# A Minibinder at the Surface of a tRNA Methyltransferase

The surface we are looking at combines helices, loops and a stretch of strand, with several leucines, a tyrosine and a few charged side chains. It belongs to our target, tRNA (cytidine(34)-2'-O)-methyltransferase from Pseudomonadota, and a 94-residue minibinder covers it with its third and fourth helices.

Here is the target: MFDIVLVHPEIPPNTGNVIRLAANTGARLHLVEPLGFTLEDKQLKRAGLDYHDLATMQVHPSWPACRVALQGKPTYAFTSRAHQLYTDIRYGADDAFVFGAEAQGLPEKILGEFPAERRVRLPMRPGNRSLNLSNAVAIVVYEAWRQQGFR

And here is the starting binder: GFTKEEREAIAEIRKVVAGLGKGPDEKAFIKAVMALARAAGLDKTQQRVVKYFGELLFDELVKALKDPSLSEAEKQETYDRLINALVNFLAKQQ

Folding the sequences together gives this model.
Amino acid sequence: MFDIVLVHPEIPPNTGNVIRLAANTGARLHLVEPLGFTLEDKQLKRAGLDYHDLATMQVHPSWPACRVALQGKPTYAFTSRAHQLYTDIRYGADDAFVFGAEAQGLPEKILGEFPAERRVRLPMRPGNRSLNLSNAVAIVVYEAWRQQGFR
Amino acid sequence: GFTKEEREAIAEIRKVVAGLGKGPDEKAFIKAVMALARAAGLDKTQQRVVKYFGELLFDELVKALKDPSLSEAEKQETYDRLINALVNFLAKQQ
Repeated sequence: MFDIVLVHPEIPPNTGNVIRLAANTGARLHLVEPLGFTLEDKQLKRAGLDYHDLATMQVHPSWPACRVALQGKPTYAFTSRAHQLYTDIRYGADDAFVFGAEAQGLPEKILGEFPAERRVRLPMRPGNRSLNLSNAVAIVVYEAWRQQGFR
Repeated sequence: GFTKEEREAIAEIRKVVAGLGKGPDEKAFIKAVMALARAAGLDKTQQRVVKYFGELLFDELVKALKDPSLSEAEKQETYDRLINALVNFLAKQQ
């Protein structure tokens, strides 16, 4: 079972899409506070989620709390500054994938906890804006799941 | 095991669900759910997460109530599964 971690997510529709993605792929979802929105936000409620979609979601007060919950699983940070492409990694069945905030990415302090072999990027054409958070998560999860034979 | 307060809150949830046929009462349901969350010692953030889950779950309770293809036994089975899902979700937040 994969774990998806959103650190300080800011945009409710992106989080709503990732909640549904986690439910559809059988991943656990972790949100790390502070969030840029409240769970009462109308845009999050408009995502059309049902209770099944939330079943494996947790909210953590901090990154250290979330790290404890991951229990030392192989964990990858996704950042445009990484050297390795997401397709270069041999993913295990129980790996964790960490994504930063839409505007700022992962805080330096959190990113600094990841050695170079645990930092990963998605490729972009030069001069383009970053990928939407929910799209980046979907691309990574489906590649890792493909490597597992979609089991 | 559940504490006495947790068992009382679960019993109130079951009571509200048993009364759906007389008119769904989301406020009473969420009040009972939040009593369970407080009895379980959840913090304010965890309580908001459980409230959101409870609101979505109540929508499923009402769907089951209004589904003409379900027998009374099938409705009761659905209610029991939804209440168990709530209790399990709440335990996961701890």

Every structure and binding effect I describe is computed, not measured. We compare each variant with the parent, meaning the best design up to that point.

## The middle of helix 3

We begin with V to L at position 49, where the binder's valine rests against target L39 and V59. My read of the prediction is a large gain in affinity, and this becomes the parent. Leucine keeps both contacts and reaches target M57, so its extra carbon probably fills spare room. Nearby, binder Q46 gains a hydrogen bond to the backbone of target V59.

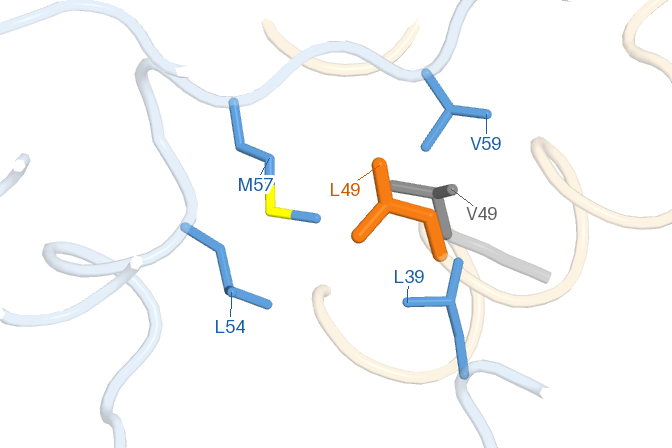
V to L at position 49, with the old side chain gray, the new one orange, and target L39, L54, M57 and V59 blue. Each close-up shows one of several predicted models, with close polar atoms joined by dashes; a bond that most other predictions lack is treated as absent in the text.

One turn along, we try Y to W at position 52. The tyrosine touches target K45 and L54. The modelled interface is plausibly more stable, so we keep the replacement. Tryptophan adds target I19, L44 and L49, suggesting that its larger ring system spans this hydrophobic patch more fully.

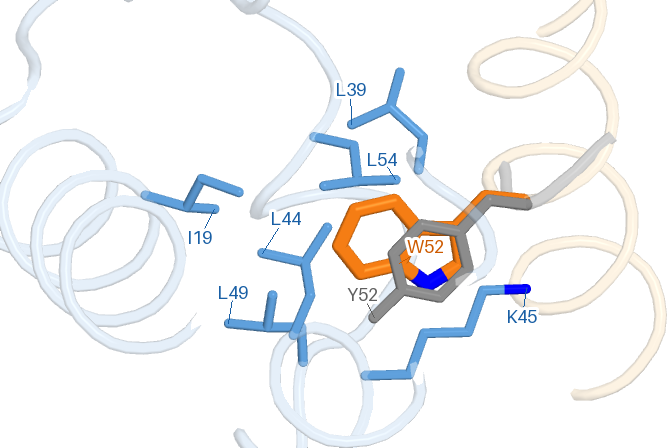
Y to W at position 52, among target I19, L39, L44, K45, L49 and L54.

Now take L to M at position 49, where leucine meets target L39, M57 and V59. The computed verdict is strongly detrimental, and leucine stays. Methionine touches the same three residues, although binder Q46 loses its hydrogen bond. Perhaps branched leucine fits more snugly than a flexible chain; the contacts alone hardly explain so large a drop.

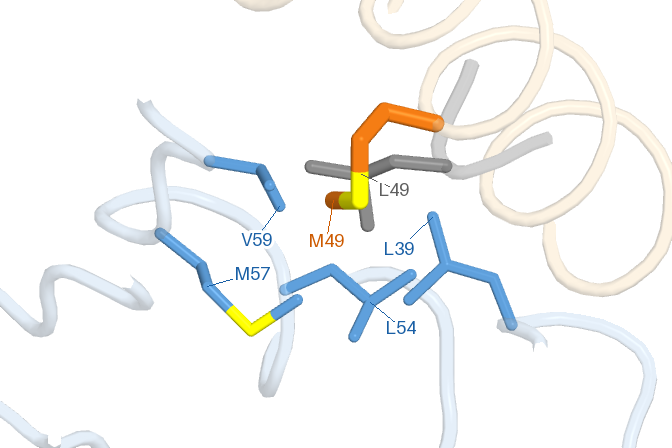
L to M at position 49, beside target L39, L54, M57 and V59.

Next is F to M at position 53, whose ring lies against target Y51, L54 and A55. This does essentially nothing to predicted binding, so the parent stands. Methionine gives up target A55 but retains Y51 and L54, which apparently suffices.

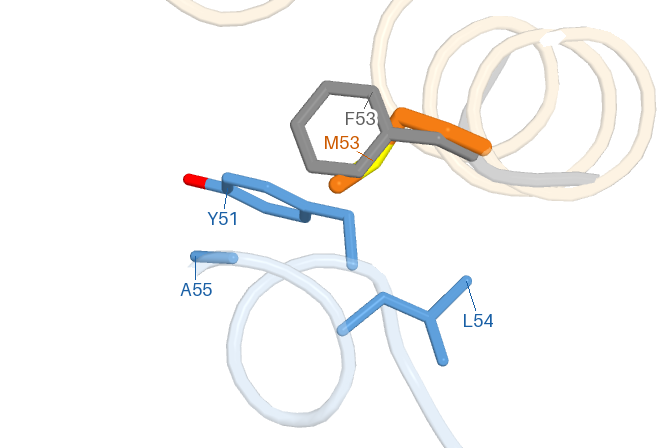
F to M at position 53, with target Y51, L54 and A55.

What about W to L at position 52? Tryptophan covers target I19, L44, K45, L49 and L54. The replacement is predicted to reduce affinity, and we set it aside. Leucine reaches only target K45 and L54, so being hydrophobic is probably not enough without the breadth.

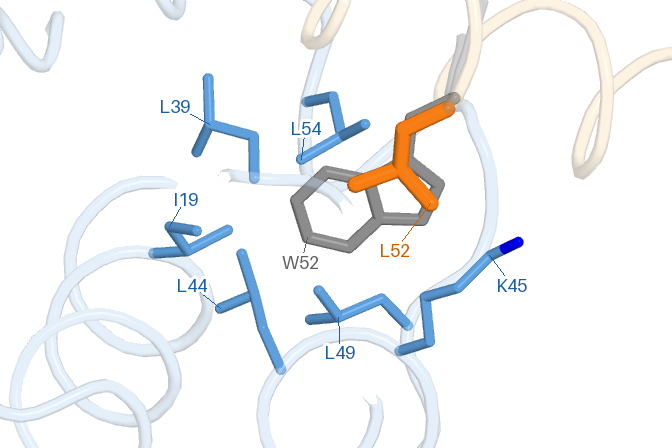
W to L at position 52, among target I19, L39, L44, K45, L49 and L54.

## Helix 4 and the charged rim

On helix 4 we have E to A at position 77, a glutamate with no lasting contact with the target. Predicted binding is about the same, and the parent stays. Alanine makes no steady contact either, as we would expect away from the interface.

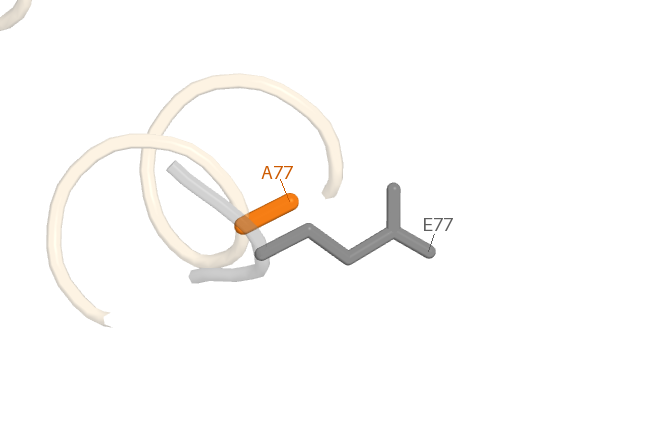
E to A at position 77, with no target residue near enough to draw.

Then comes Q to N at position 93. Glutamine touches target Q58 and hydrogen-bonds to the backbone of target M57 and V59. I read the prediction as a loss in affinity, so glutamine remains. Asparagine holds on to target Q58 and V59 but drops the bond to M57, probably because it is one carbon shorter.

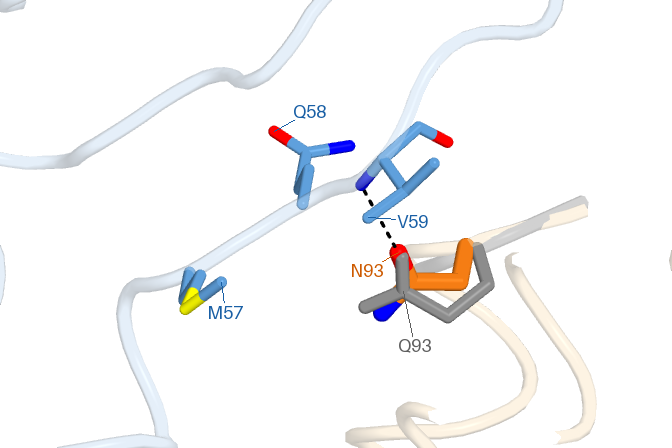
Q to N at position 93, alongside target M57, Q58 and V59.

This variant pairs E to D at position 55 with F to D at position 89. The glutamate, on helix 3, forms a salt bridge with target K45, while the phenylalanine covers target L54 and A55. The interface is predicted to be far less stable, and we keep neither. The binder cannot be placed reliably, so I have no new contacts to offer. Putting a charge against a nonpolar patch could be costly, as could shortening the salt-bridge partner, but we cannot separate the two.

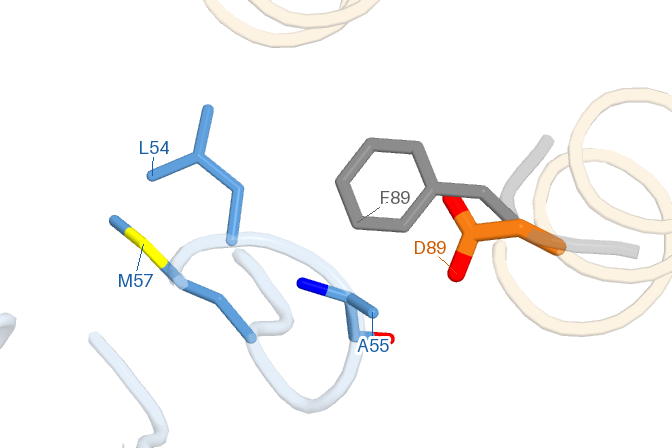
F to D at position 89, with the variant superimposed on the parent's pose near target L54, A55 and M57.

Another pair is R to S at position 48, on helix 3, and K to L at position 92. Arginine leans on target E40; lysine hydrogen-bonds to the backbone of target A55 and contacts Q58. The computed verdict is beneficial, and both enter the parent. Serine hydrogen-bonds to target E40, which also gains a salt bridge with binder K51. Leucine lies against target T56 and Q58, keeping the bond from its own backbone to Q58. Better polar pairing, added nonpolar contact or both could be responsible.

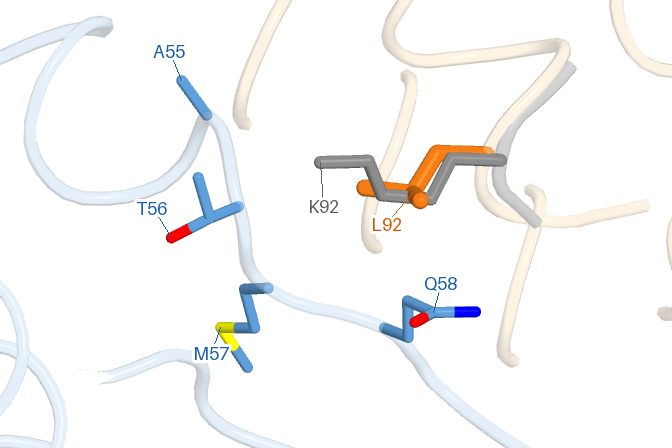
K to L at position 92, beside target A55, T56, M57 and Q58.

Now consider F to Q at position 89, replacing the ring over target L54 and A55. The expected effect on binding is close to nothing, so phenylalanine stays. Glutamine touches target A55 and hydrogen-bonds to the backbone of L54 and M57, while binder L92 loses its backbone bond. The gains and losses may simply cancel.

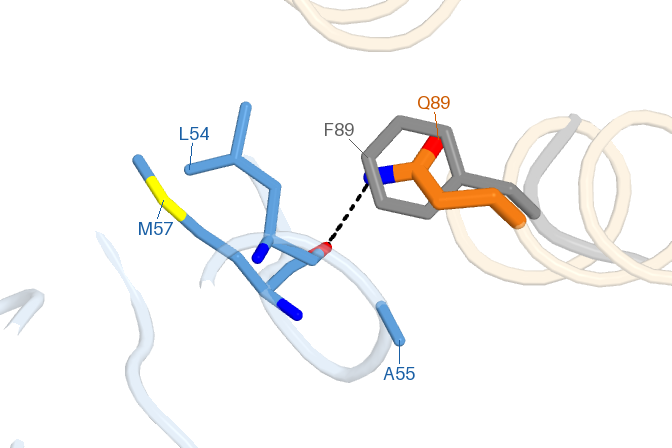
F to Q at position 89, with target L54, A55 and M57.

## Along the length of helix 3

We turn to W to M at position 52, where the ring contacts target I19, L44, K45, L49 and L54. This replacement lowers predicted affinity and is not kept. Methionine touches only target L54, and binder S48 loses its bond to target E40. A slender chain seems unable to stand in for a broad ring.

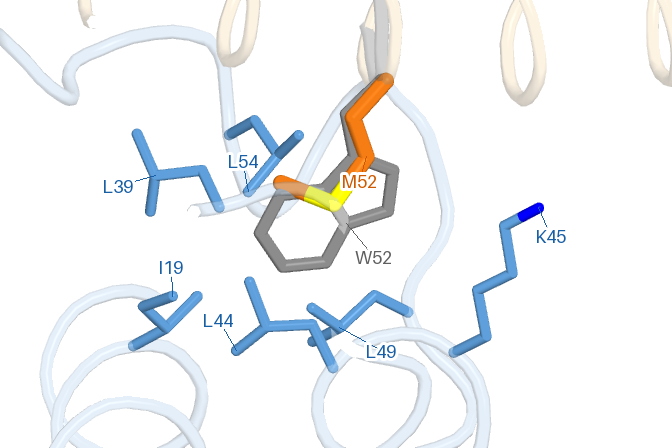
W to M at position 52, among target I19, L39, L44, K45, L49 and L54.

Further along, L to P at position 56 comes with L to A at position 57. Both leucines touch target Y51, and the first also meets target L49, D50 and L54. Modelled binding is far worse, so both leucines remain. Proline contacts only target Y51, with a backbone hydrogen bond to it, and alanine scarcely reaches that ring. Lost packing and proline's tendency to disrupt helices are both plausible causes.

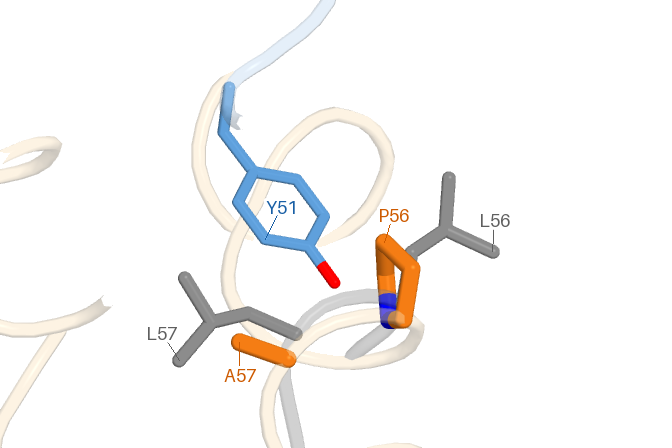
L to P at position 56 and L to A at position 57 near target Y51, with the parent superimposed on the new pose.

Next we combine S to H at position 48 with K to R at position 51. Both old residues engage target E40, through a hydrogen bond and a salt bridge respectively. My reading is no real difference in predicted affinity, and the parent stands. Histidine still touches target E40 and bonds to T38, while arginine finds no steady partner. The new bond may compensate, or these rim interactions may count for little.

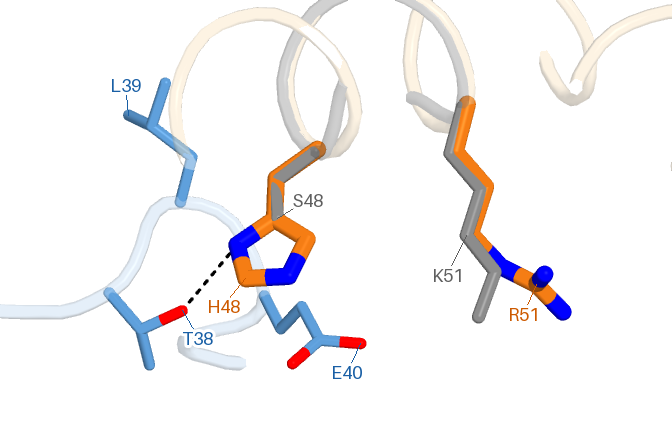
S to H at position 48 and K to R at position 51, with target T38, L39 and E40.

Here is T to F at position 45. Threonine hydrogen-bonds to target E33 and nestles against L35, L39 and V59. The computed interface looks much less stable, so threonine stays. Phenylalanine touches only target E33 and L35 and has no hydroxyl to offer. I suspect this spot suits a small polar residue better than a bulky ring.

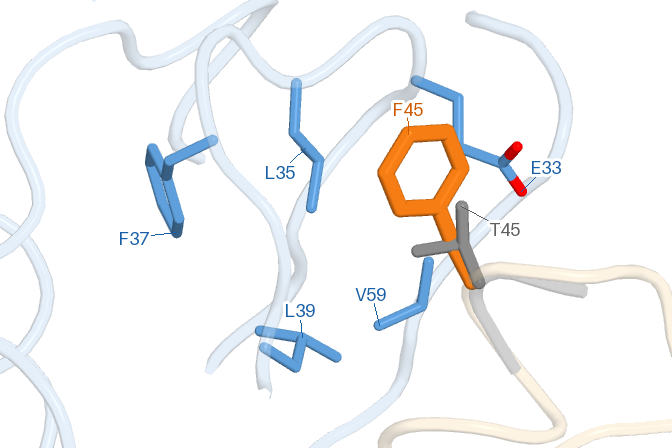
T to F at position 45, surrounded by target E33, L35, F37, L39 and V59.

## Across the two-helix face

This variant joins Q to L at position 46 with F to M at position 89. Glutamine bonds to the backbone of target V59, and phenylalanine sits on target L54 and A55. The predicted verdict is detrimental, and neither goes forward. Leucine touches target V59 without the bond, methionine only grazes L54 and A55, and binder T45 and L49 both lose contact with target V59. Either replacement could contribute.

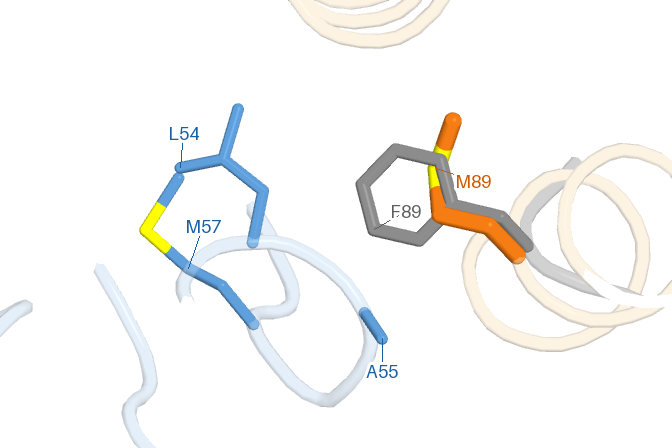
F to M at position 89, beside target L54, A55 and M57.

We revisit W to L at position 52, now in a parent carrying S48 and L92. Tryptophan still spans target I19, L44, K45, L49 and L54. The effect is to reduce predicted binding, so we retain the ring. Leucine manages target L44, K45 and L54 but misses I19 and L49, again pointing to incomplete coverage.

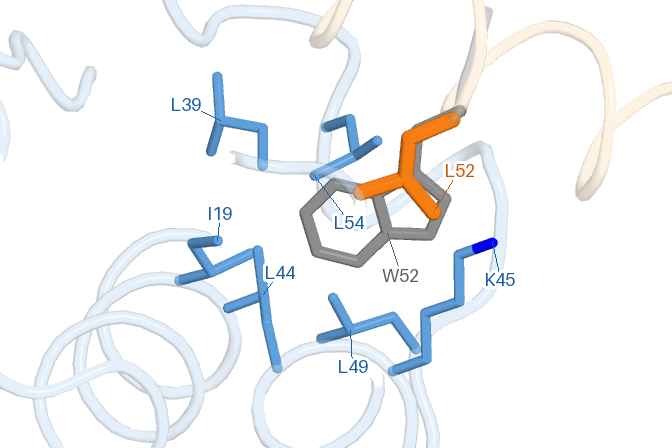
W to L at position 52 in the current parent, among target I19, L39, L44, K45, L49 and L54.

Against that same patch we try W to N at position 52. The replacement sharply reduces computed affinity, and we leave it behind. Asparagine merely brushes target L39, E40 and L54, and binder S48 and L92 each lose a hydrogen bond. Being both small and polar probably makes it a poorer match than leucine or methionine.

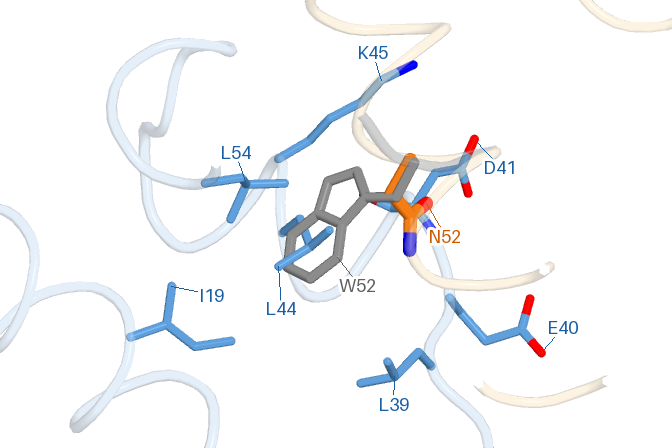
W to N at position 52, with target I19, L39, E40, D41, L44, K45 and L54.

Over on helix 4 is L to Y at position 82, where leucine touches target Y51. Under this replacement, predicted binding is essentially unaffected, and the parent stays. Tyrosine meets the same residue, and its ring and hydroxyl appear to add nothing useful.

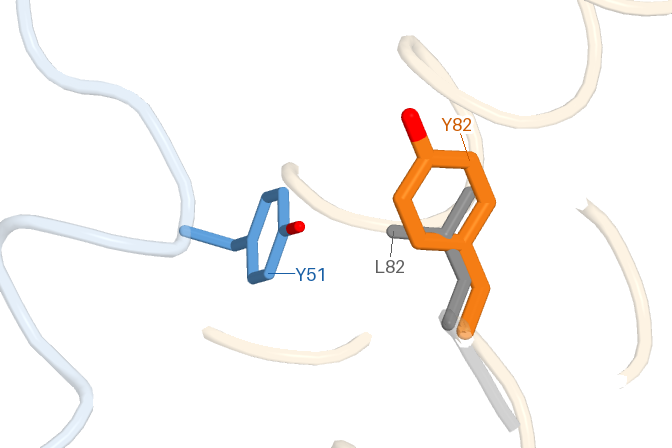
L to Y at position 82, next to target Y51.

## The whole interface

The best design carries four replacements: R to S at position 48, V to L at position 49, Y to W at position 52 and K to L at position 92. It is predicted to bind far better than the start, and its interface is modelled with confidence.

Its sequence is: GFTKEEREAIAEIRKVVAGLGKGPDEKAFIKAVMALARAAGLDKTQQSLVKWFGELLFDELVKALKDPSLSEAEKQETYDRLINALVNFLALQQ

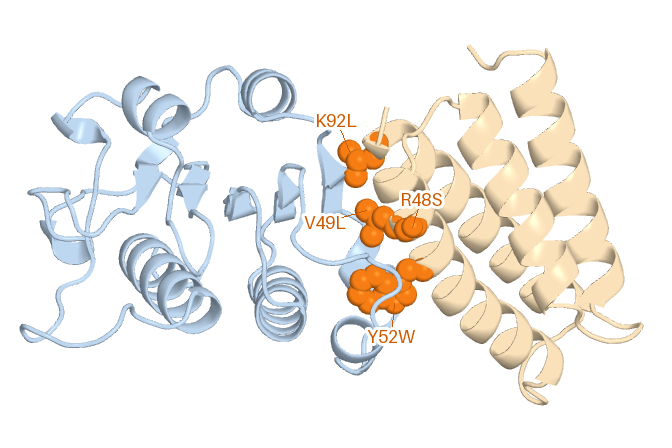
The final complex, with the target pale blue, the binder pale orange, and side chains that differ from the start as orange spheres.

So what does this target want? The predictions favor a well-fitted hydrophobic face on binder helix 3: leucine at 49 against target L39, M57 and V59, and tryptophan at 52 across the patch around target L44 and L54. They also favor the leucines at 56 and 57, tested only together, beside target Y51.

Around that face, they favor polar side chains of suitable reach: threonine at 45 for target E33, and glutamine at 93, perhaps also at 46, for the target strand's backbone. Serine at 48 and leucine at 92 are favored as a pair. There is some freedom elsewhere in the binder, with methionine tolerated at 53, alanine at 77, tyrosine at 82 and glutamine at 89.

The predictions argue against smaller side chains at 52, valine or methionine at 49, phenylalanine at 45 and a shorter amide at 93. On the evidence of paired replacements, they also counsel caution with proline at 56 and aspartate at 55 and 89.